Minibinder variants against a deoxynucleotide monophosphate kinase

The target is deoxynucleotide monophosphate kinase from Burkholderiaceae.

Target sequence: MNYPQVIALVGNAGAGKSTVADFLTHEHGYKLVKFAGPLKNMLRAIGLNDDEVNGSLKEVPCNLLCGKTPRHAMVTLGTEWGRDLIGENFWTGLWEEETCSYLNSGFNVVVDDCRFPNEYEAIKRRGGIAWHIVRPEHAGSSIPGHRSEGALSSYYDEMHQITNQNSIDWLQFIVQRILQAHGEPA

Starting binder: NGESEAEAKAEAEALVDEFFALLKAKGVTDDLDILSVLQEFHVENPSLQAVFSDKSLFKRFQRRLDAYQ

Predicted starting complex, target first:
Amino acid sequence: MNYPQVIALVGNAGAGKSTVADFLTHEHGYKLVKFAGPLKNMLRAIGLNDDEVNGSLKEVPCNLLCGKTPRHAMVTLGTEWGRDLIGENFWTGLWEEETCSYLNSGFNVVVDDCRFPNEYEAIKRRGGIAWHIVRPEHAGSSIPGHRSEGALSSYYDEMHQITNQNSIDWLQFIVQRILQAHGEPA
Amino acid sequence: NGESEAEAKAEAEALVDEFFALLKAKGVTDDLDILSVLQEFHVENPSLQAVFSDKSLFKRFQRRLDAYQ
């Protein structure tokens, strides 16, 4: 079975992207490569811990950051320095380098933090596919995009939608079937 | 919340039958389209979730889906 080599998981916070990524990594040997990985490592090199970079302290003012939050530091380092001063494709280029290394070693790659058009373009350059994970807020009433956070909303029609019904069993079942459908030769 | 396990399973089985009838009526044959229809059907029929609570029911559902695809 030749599964997709690159899968991007797109969706709002809390949609279930990490659950799908965990399934792919643990059950199918995918390697998780995040666009924000190098940025977060730079903050760890300054001395921030995992709660400050990924967790409950991200929004909390930090003395090490002169009273700014870790989120503020990540936004300014990522956008004002990386994208604006180094280059628009700086972060995506790092992602492409790490992804190509895994692909050349025979691993498939999943990315769960694809949020911007240039990131999506990098996915497509690698022949990757994107899954739009949606968690319905009201059963029987589909109001997707009501909490619009997606710079990718105009690309949703190109993505296969996965609906998270608040059941891990359901989500894993649907992901498995979609994975097989994408991976089969024409 | 007080429905018996047997009643939930019977309802889920009926929904599975309804789903495959819907697929046939729509003429859907592409695997990704089938899965899209399944997801929409589950949103409208949450009781289908009981399929995943019973190993025998889940295996039967999978076999029907495989045979259809």
């Amino acid at each position: 079975m030749n599964y997709p080599q690159v899968i991007a998981l797109v969706g709002n916070a809390g949609a279930g992207k990490s659950t799908v990524a965990d399934f792919l990594t643990h059950e199918h040997g995918y390697k998780l490569v995040k666009f924000a990985g190098p940025l977060k490592n730079m903050l760890r090199a300054i001395g921030l811990n995992d709660d400050e970079v990924n967790g409950s302290l991200k929004e909390v003012p930090c003395n090490l950051l002169c009273g700014k939050t870790p989120r503020h530091a990540m936004v300014t380092l990522g956008t004002e320095w990386g994208r604006d001063l180094i280059g628009e494709n700086f972060w995506t280029g790092l992602w492409e380098e790490e992804t190509c290394s895994y692909l050349n070693s025979g691993f498939n790659v999943v990315v769960d933090d694809c949020r911007f058009p240039n990131e999506y373009e990098a996915i497509k350059r690698r022949g990757g596919i994107a899954w739009h994970i949606v968690r319905p807020e009201h059963a029987g009433s589909s109001i997707p995009g009501h909490r619009s956070e997606g710079a990718l909303s105009s690309y949703y029609d190109e993505m296969h939608q996965i609906t998270n019904q608040n059941s891990i069993d359901w989500l894993q079942f649907i992901v498995q079937r979609i994975l097989q459908a994408h991976g089969e030769p024409a | 919340n007080g429905e018996s396990e047997a009643e939930a399973k019977a309802e889920a089985e009926a929904l599975v039958d309804e789903f495959f009838a819907l697929l046939k009526a729509k003429g859907v044959t592409d695997d990704l389209d089938i899965l899209s229809v399944l997801q929409e059907f589950h949103v409208e029929n949450p009781s289908l979730q009981a399929v995943f609570s019973d190993k025998s029911l889940f295996k039967r559902f999978q076999r029907r889906l495989d045979a259809y695809q």

All structures and all effects on binding are computed rather than measured.

The first variant is Q49L, in binder helix 3, where Gln49 hydrogen-bonds to target Ser167. Compared with the starting design, it produces far looser predicted binding. The model cannot place it reliably on the target. Leucine's side chain cannot hydrogen-bond, so a polar anchor is probably lost. The start remains the running best.

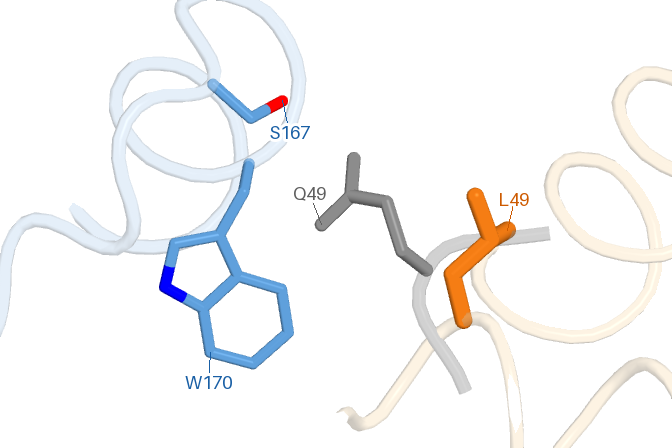
Q49L laid onto the earlier pose, with the old side chain gray, the new one orange, and target Ser167 and Trp170 blue. Each close-up shows one of several predicted models, with close polar atoms joined by dashes; the text goes by what most predictions agree on, which may be fewer bonds.

D31S edits a helix 2 aspartate that only grazes target Ala181. Introduced into the binder, it gives an improved computed affinity. Ser31 rests against Ala181 and hydrogen-bonds to target Glu184, while some packing shifts elsewhere. A neutral hydroxyl plausibly suits this glutamate better than a like charge does. D31S is carried forward.

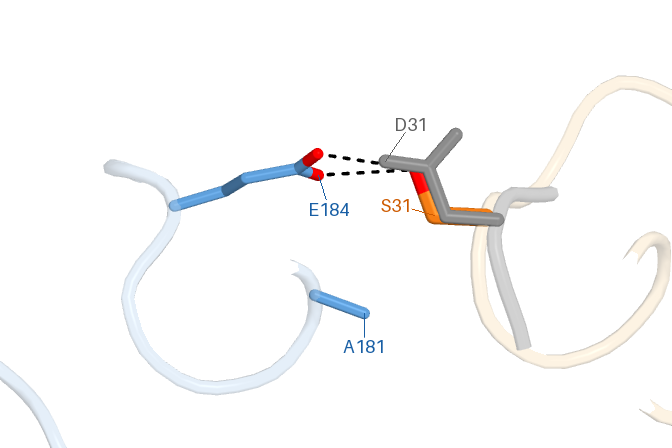
D31S beside target Ala181 and Glu184.

V43N replaces a helix 2 valine that contacts target Pro136, Ser141 and Thr163 and shares a backbone hydrogen bond with Gly140. Modelled binding under V43N is impaired. Asn43 merely brushes target Pro136 and Gln165, and binder His42 loses its backbone bond to Gln165. Valine's compact nonpolar shape apparently fits better, and it stays.

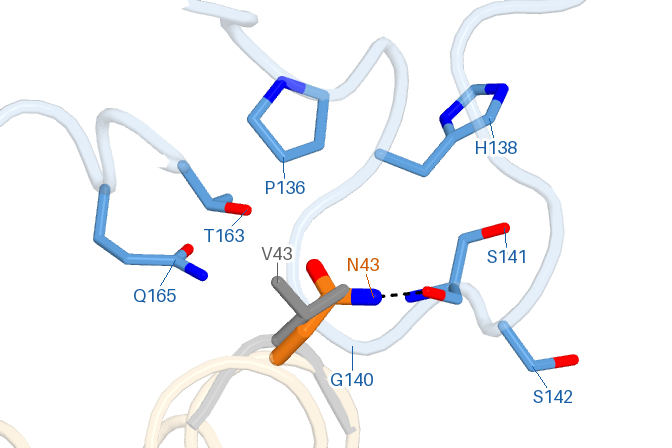
V43N among target residues including Pro136, Gly140, Ser141, Thr163 and Gln165.

Q49L comes next on the binder carrying Ser31, where Gln49 still bonds to target Ser167. This variant is expected to bind far less avidly than the running best. Again no dependable complex emerges, which supports a role for the glutamine's hydrogen bond. The edit is dropped.

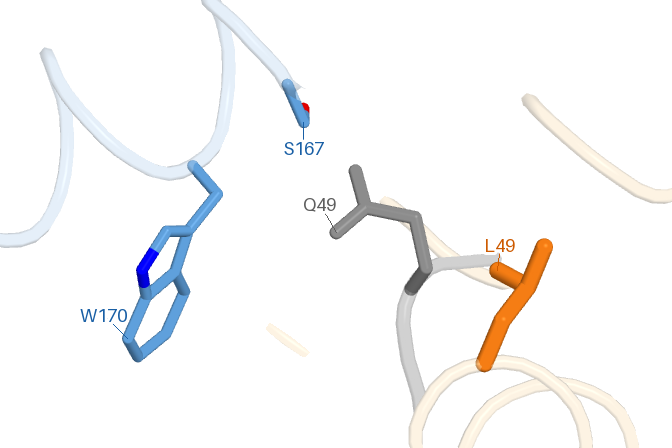
Q49L overlaid on the earlier pose, near target Ser167 and Trp170.

H42G removes a helix 2 ring that lies against target Gln165 and Trp170, at a position that also makes a backbone hydrogen bond to Gln165. It is predicted to reduce affinity sharply. The binding arrangement becomes uncertain, perhaps because glycine both gives up the packing and loosens the helix. His42 is retained.

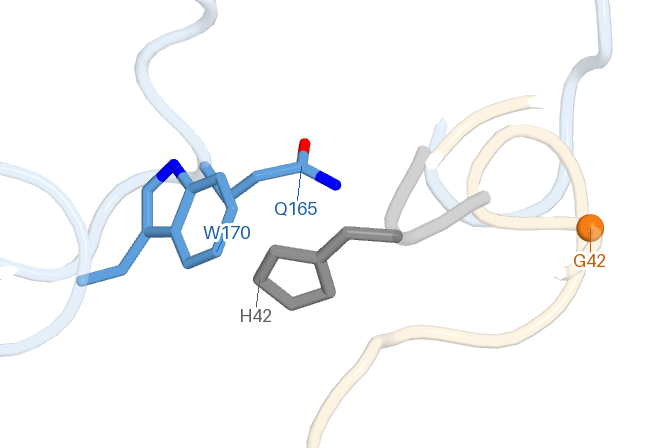
H42G overlaid on the earlier pose, near target Gln165 and Trp170.

L32S+L65Y changes a helix 2 leucine touching target His160 and Ala181, and a helix 4 leucine touching target Arg177. With this pair, modelled association seems to deteriorate greatly. Tyr65 adds contact with target Phe173, but Ser32 finds no lasting partner, and binder Ser31 lets go of Ala181 and Glu184. Lost hydrophobic bulk at position 32 is a plausible cause, though neither edit is tested alone. Both are discarded.

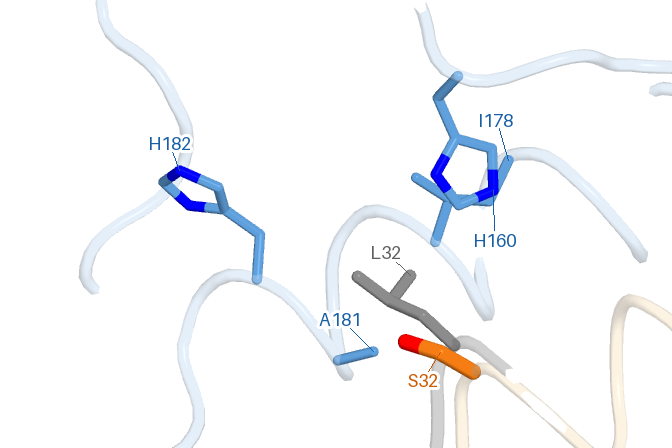
L32S with target His160, Ile178, Ala181 and His182.

L38R puts arginine in helix 2, where leucine meets target Trp170 and Phe173. Compared with the running best, it produces much looser computed binding. No trustworthy placement is found. Burying a long, charged side chain against this nonpolar patch is probably costly, and Leu38 stays.

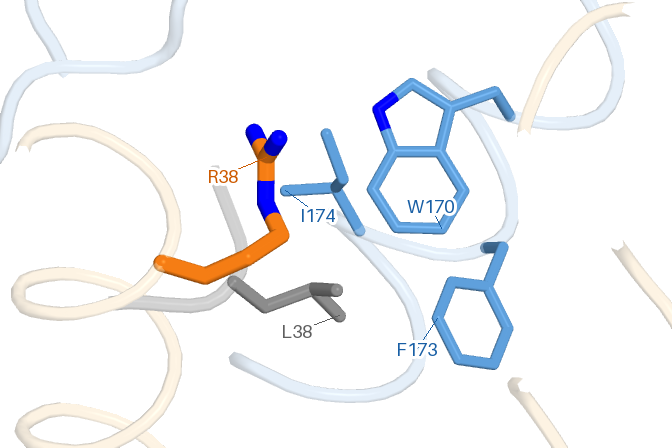
L38R with target Trp170, Phe173 and Ile174.

Q62N shortens a helix 4 glutamine that skims target Phe173 and Arg177. The edit gives a predicted affinity that is improved. Asn62 makes backbone and side-chain hydrogen bonds with Arg177, although binder Val43 loses its bond to target Gly140. The shorter amide seems better positioned for the arginine. Q62N joins the running best.

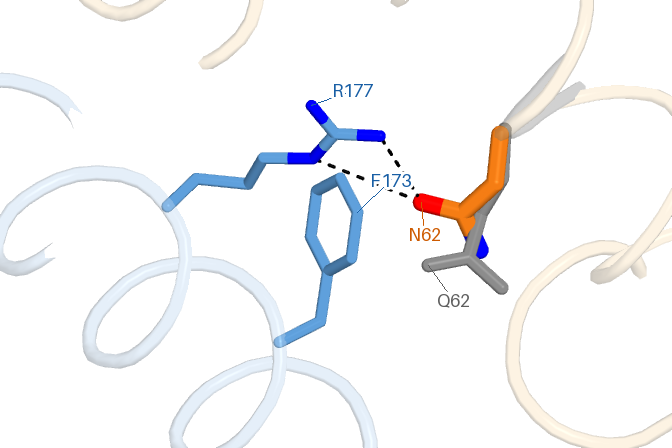
Q62N beside target Phe173 and Arg177.

L35V+L38K alters helix 2, where Leu35 sits against target Ile174, Arg177 and Ile178, and Leu38 against target Trp170 and Phe173. Predicted binding under these edits is severely impaired. The complex is too uncertain to read contacts from. A charge at position 38 may be responsible, as with L38R, but valine's shorter reach could contribute. Neither edit is kept.

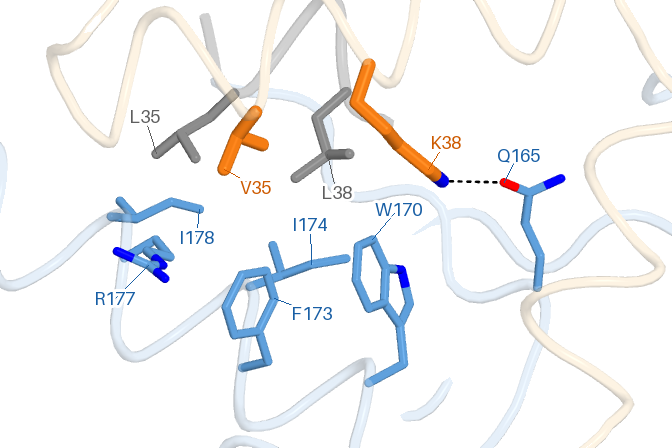
L35V+L38K near target Trp170, Phe173, Ile174, Arg177 and Ile178.

L32F+E44K also falls in helix 2. Leu32 now touches only target Ala181, and binder Glu44 has no consistent target contact. The variant is predicted to bind more avidly than the running best. Phe32 spans target His160, Ala181 and His182, while Lys44 remains unengaged. The ring may fill this site more fully, but the charge reversal could also matter. Both edits are carried forward.

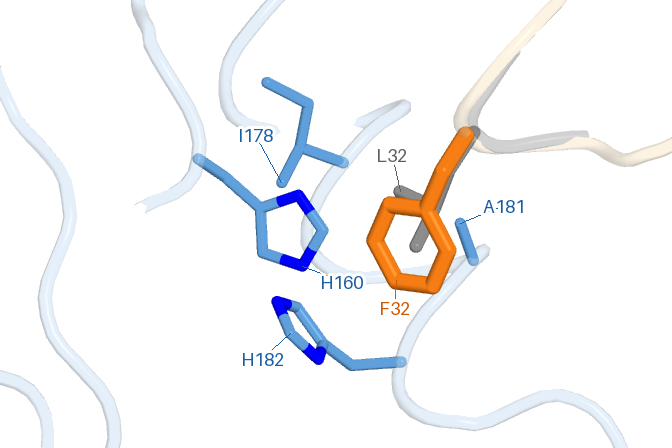
L32F with target His160, Ile178, Ala181 and His182.

F52M replaces a helix 3 ring lying on target Asp169, Trp170 and Phe173. It is predicted to roughly preserve affinity. Met52 keeps the same partners, and gains elsewhere, such as a hydrogen bond from binder His42 to Trp170, may offset losses at binder Leu35, Leu38 and Gln39. The running best is unchanged.

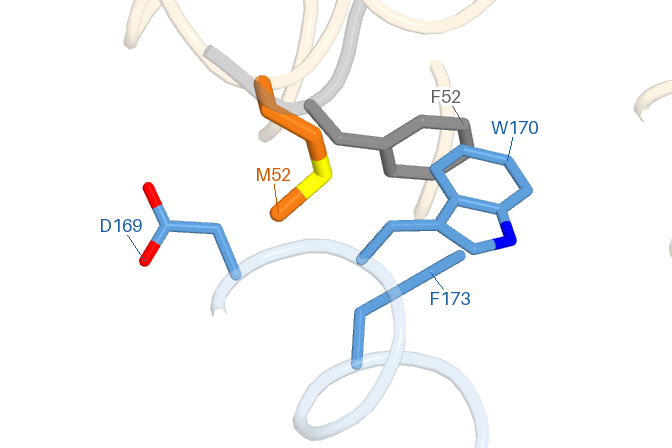
F52M against target Asp169, Trp170 and Phe173.

N62W exchanges the helix 4 asparagine bonded to target Arg177 for tryptophan. With it, computed association seems to deteriorate. Trp62 contacts target Phe173, Gln176 and Arg177, but the hydrogen bonds are gone, and broader packing apparently does not repay them. Asn62 stays.

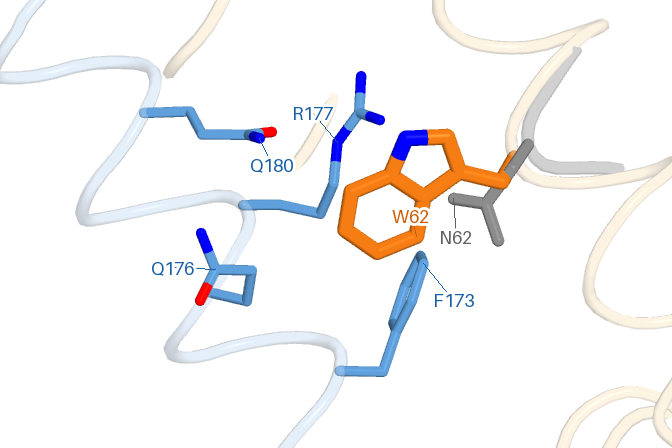
N62W with target Phe173, Gln176, Arg177 and Gln180.

H42Y+R63E changes the histidine beside target Gln165 and Trp170, and a helix 4 arginine with no stable target partner. Compared with the running best, the pair produces about equivalent modelled binding. Tyr42 keeps the packing without the backbone hydrogen bond, Glu63 stays unengaged, and binder Gln39 and Val43 lose contacts. Set beside H42G, this suggests that a ring matters more than that bond. The pair is not adopted.

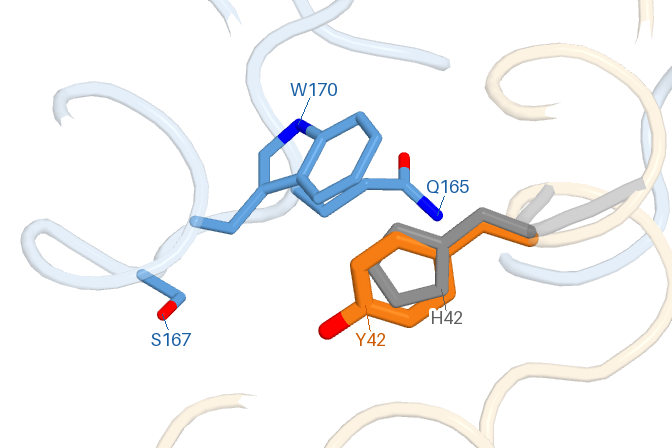
H42Y with target Gln165, Ser167 and Trp170.

F58Q edits a helix 4 phenylalanine resting on target Phe173. It gives an expected affinity that is essentially conserved. Gln58 still reaches Phe173, although binder Leu38 no longer does, so an aromatic ring seems optional at position 58. The running best keeps Phe58.

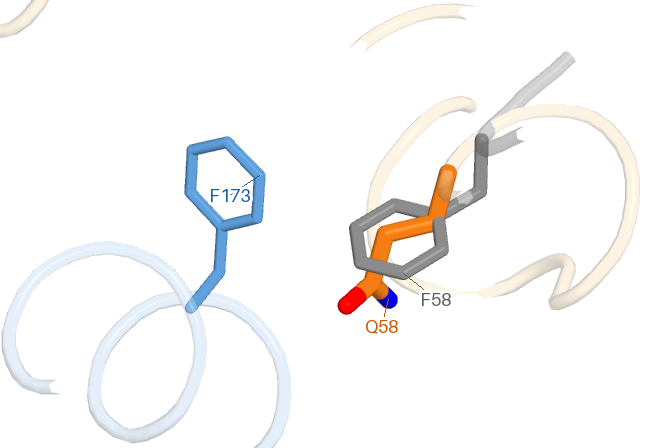
F58Q beside target Phe173.

F32Y adds a hydroxyl to the helix 2 ring that meets target His160, Ala181 and His182. Computed binding under F32Y is impaired. Tyr32 keeps those partners and gains hydrogen bonds to the backbone and side chain of His182, so the contacts do not explain the result. Stripping water from the hydroxyl may cost more than the bonds return. Phe32 remains.

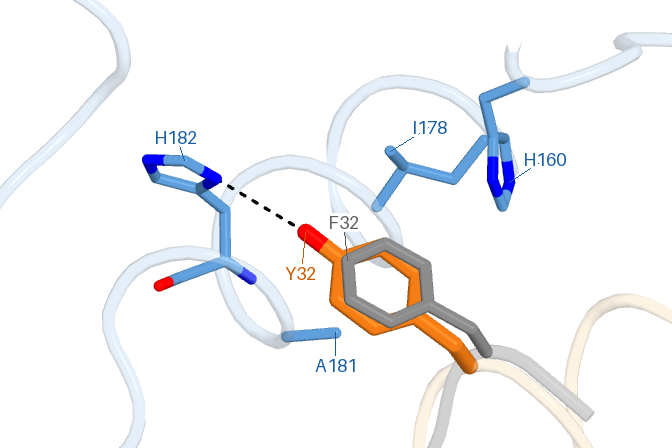
F32Y with target His160, Ile178, Ala181 and His182.

F52N puts a small amide in place of the helix 3 ring on target Asp169, Trp170 and Phe173. The variant is expected to bind about as well as the running best. Asn52 trades the packing for a hydrogen bond to the Asp169 backbone. As with F52M, binder His42 gains a bond to Trp170, so rearrangement may compensate. The edit is not kept.

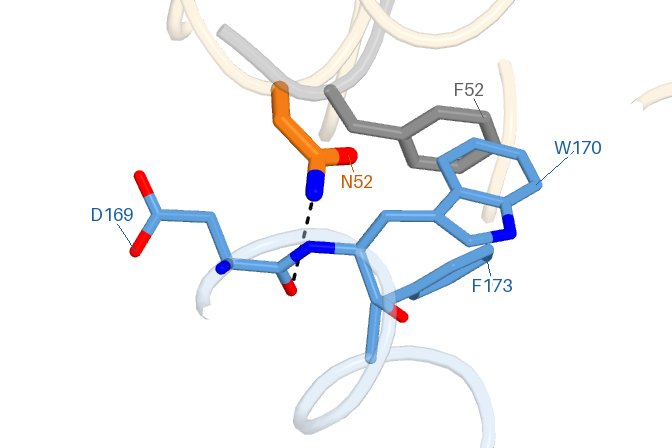
F52N against target Asp169, Trp170 and Phe173.

The best design overall carries D31S+L32F+E44K+Q62N. Its interface is modelled with confidence, and it is predicted to bind far better than the start.

Final binder: NGESEAEAKAEAEALVDEFFALLKAKGVTDSFDILSVLQEFHVKNPSLQAVFSDKSLFKRFNRRLDAYQ

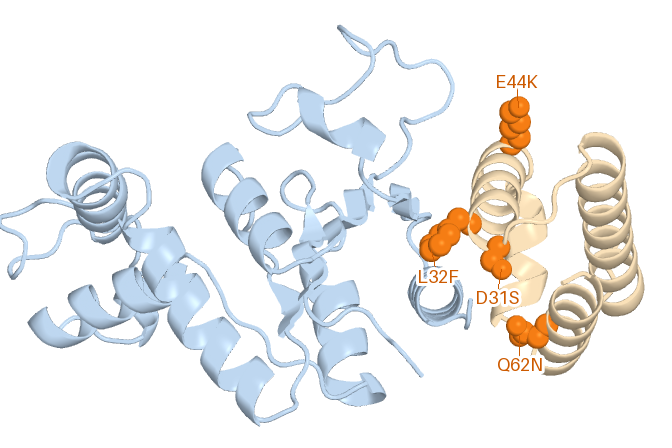
The whole final complex, with the target pale blue, the binder pale orange, and side chains that differ from the start as orange spheres.

The predictions favor a nonpolar face on binder helix 2: Leu35 and Leu38 against target Trp170, Phe173, Ile174 and Ile178, phenylalanine at 32 by target His160, Ala181 and His182, a ring at 42, and valine at 43. Around that face they favor neutral hydrogen-bonding side chains, pairing binder Ser31 with target Glu184, Gln49 with Ser167, and Asn62 with Arg177. Binder Gln39 bonds to target Gln161 and Thr163, and binder Asp66 forms a salt bridge with Arg177, though neither position is varied. Binder positions 52 and 58 appear tolerant. The predictions disfavor positive charge at 38, leucine at 49, glycine at 42, asparagine at 43, tryptophan at 62, and tyrosine or probably serine at 32.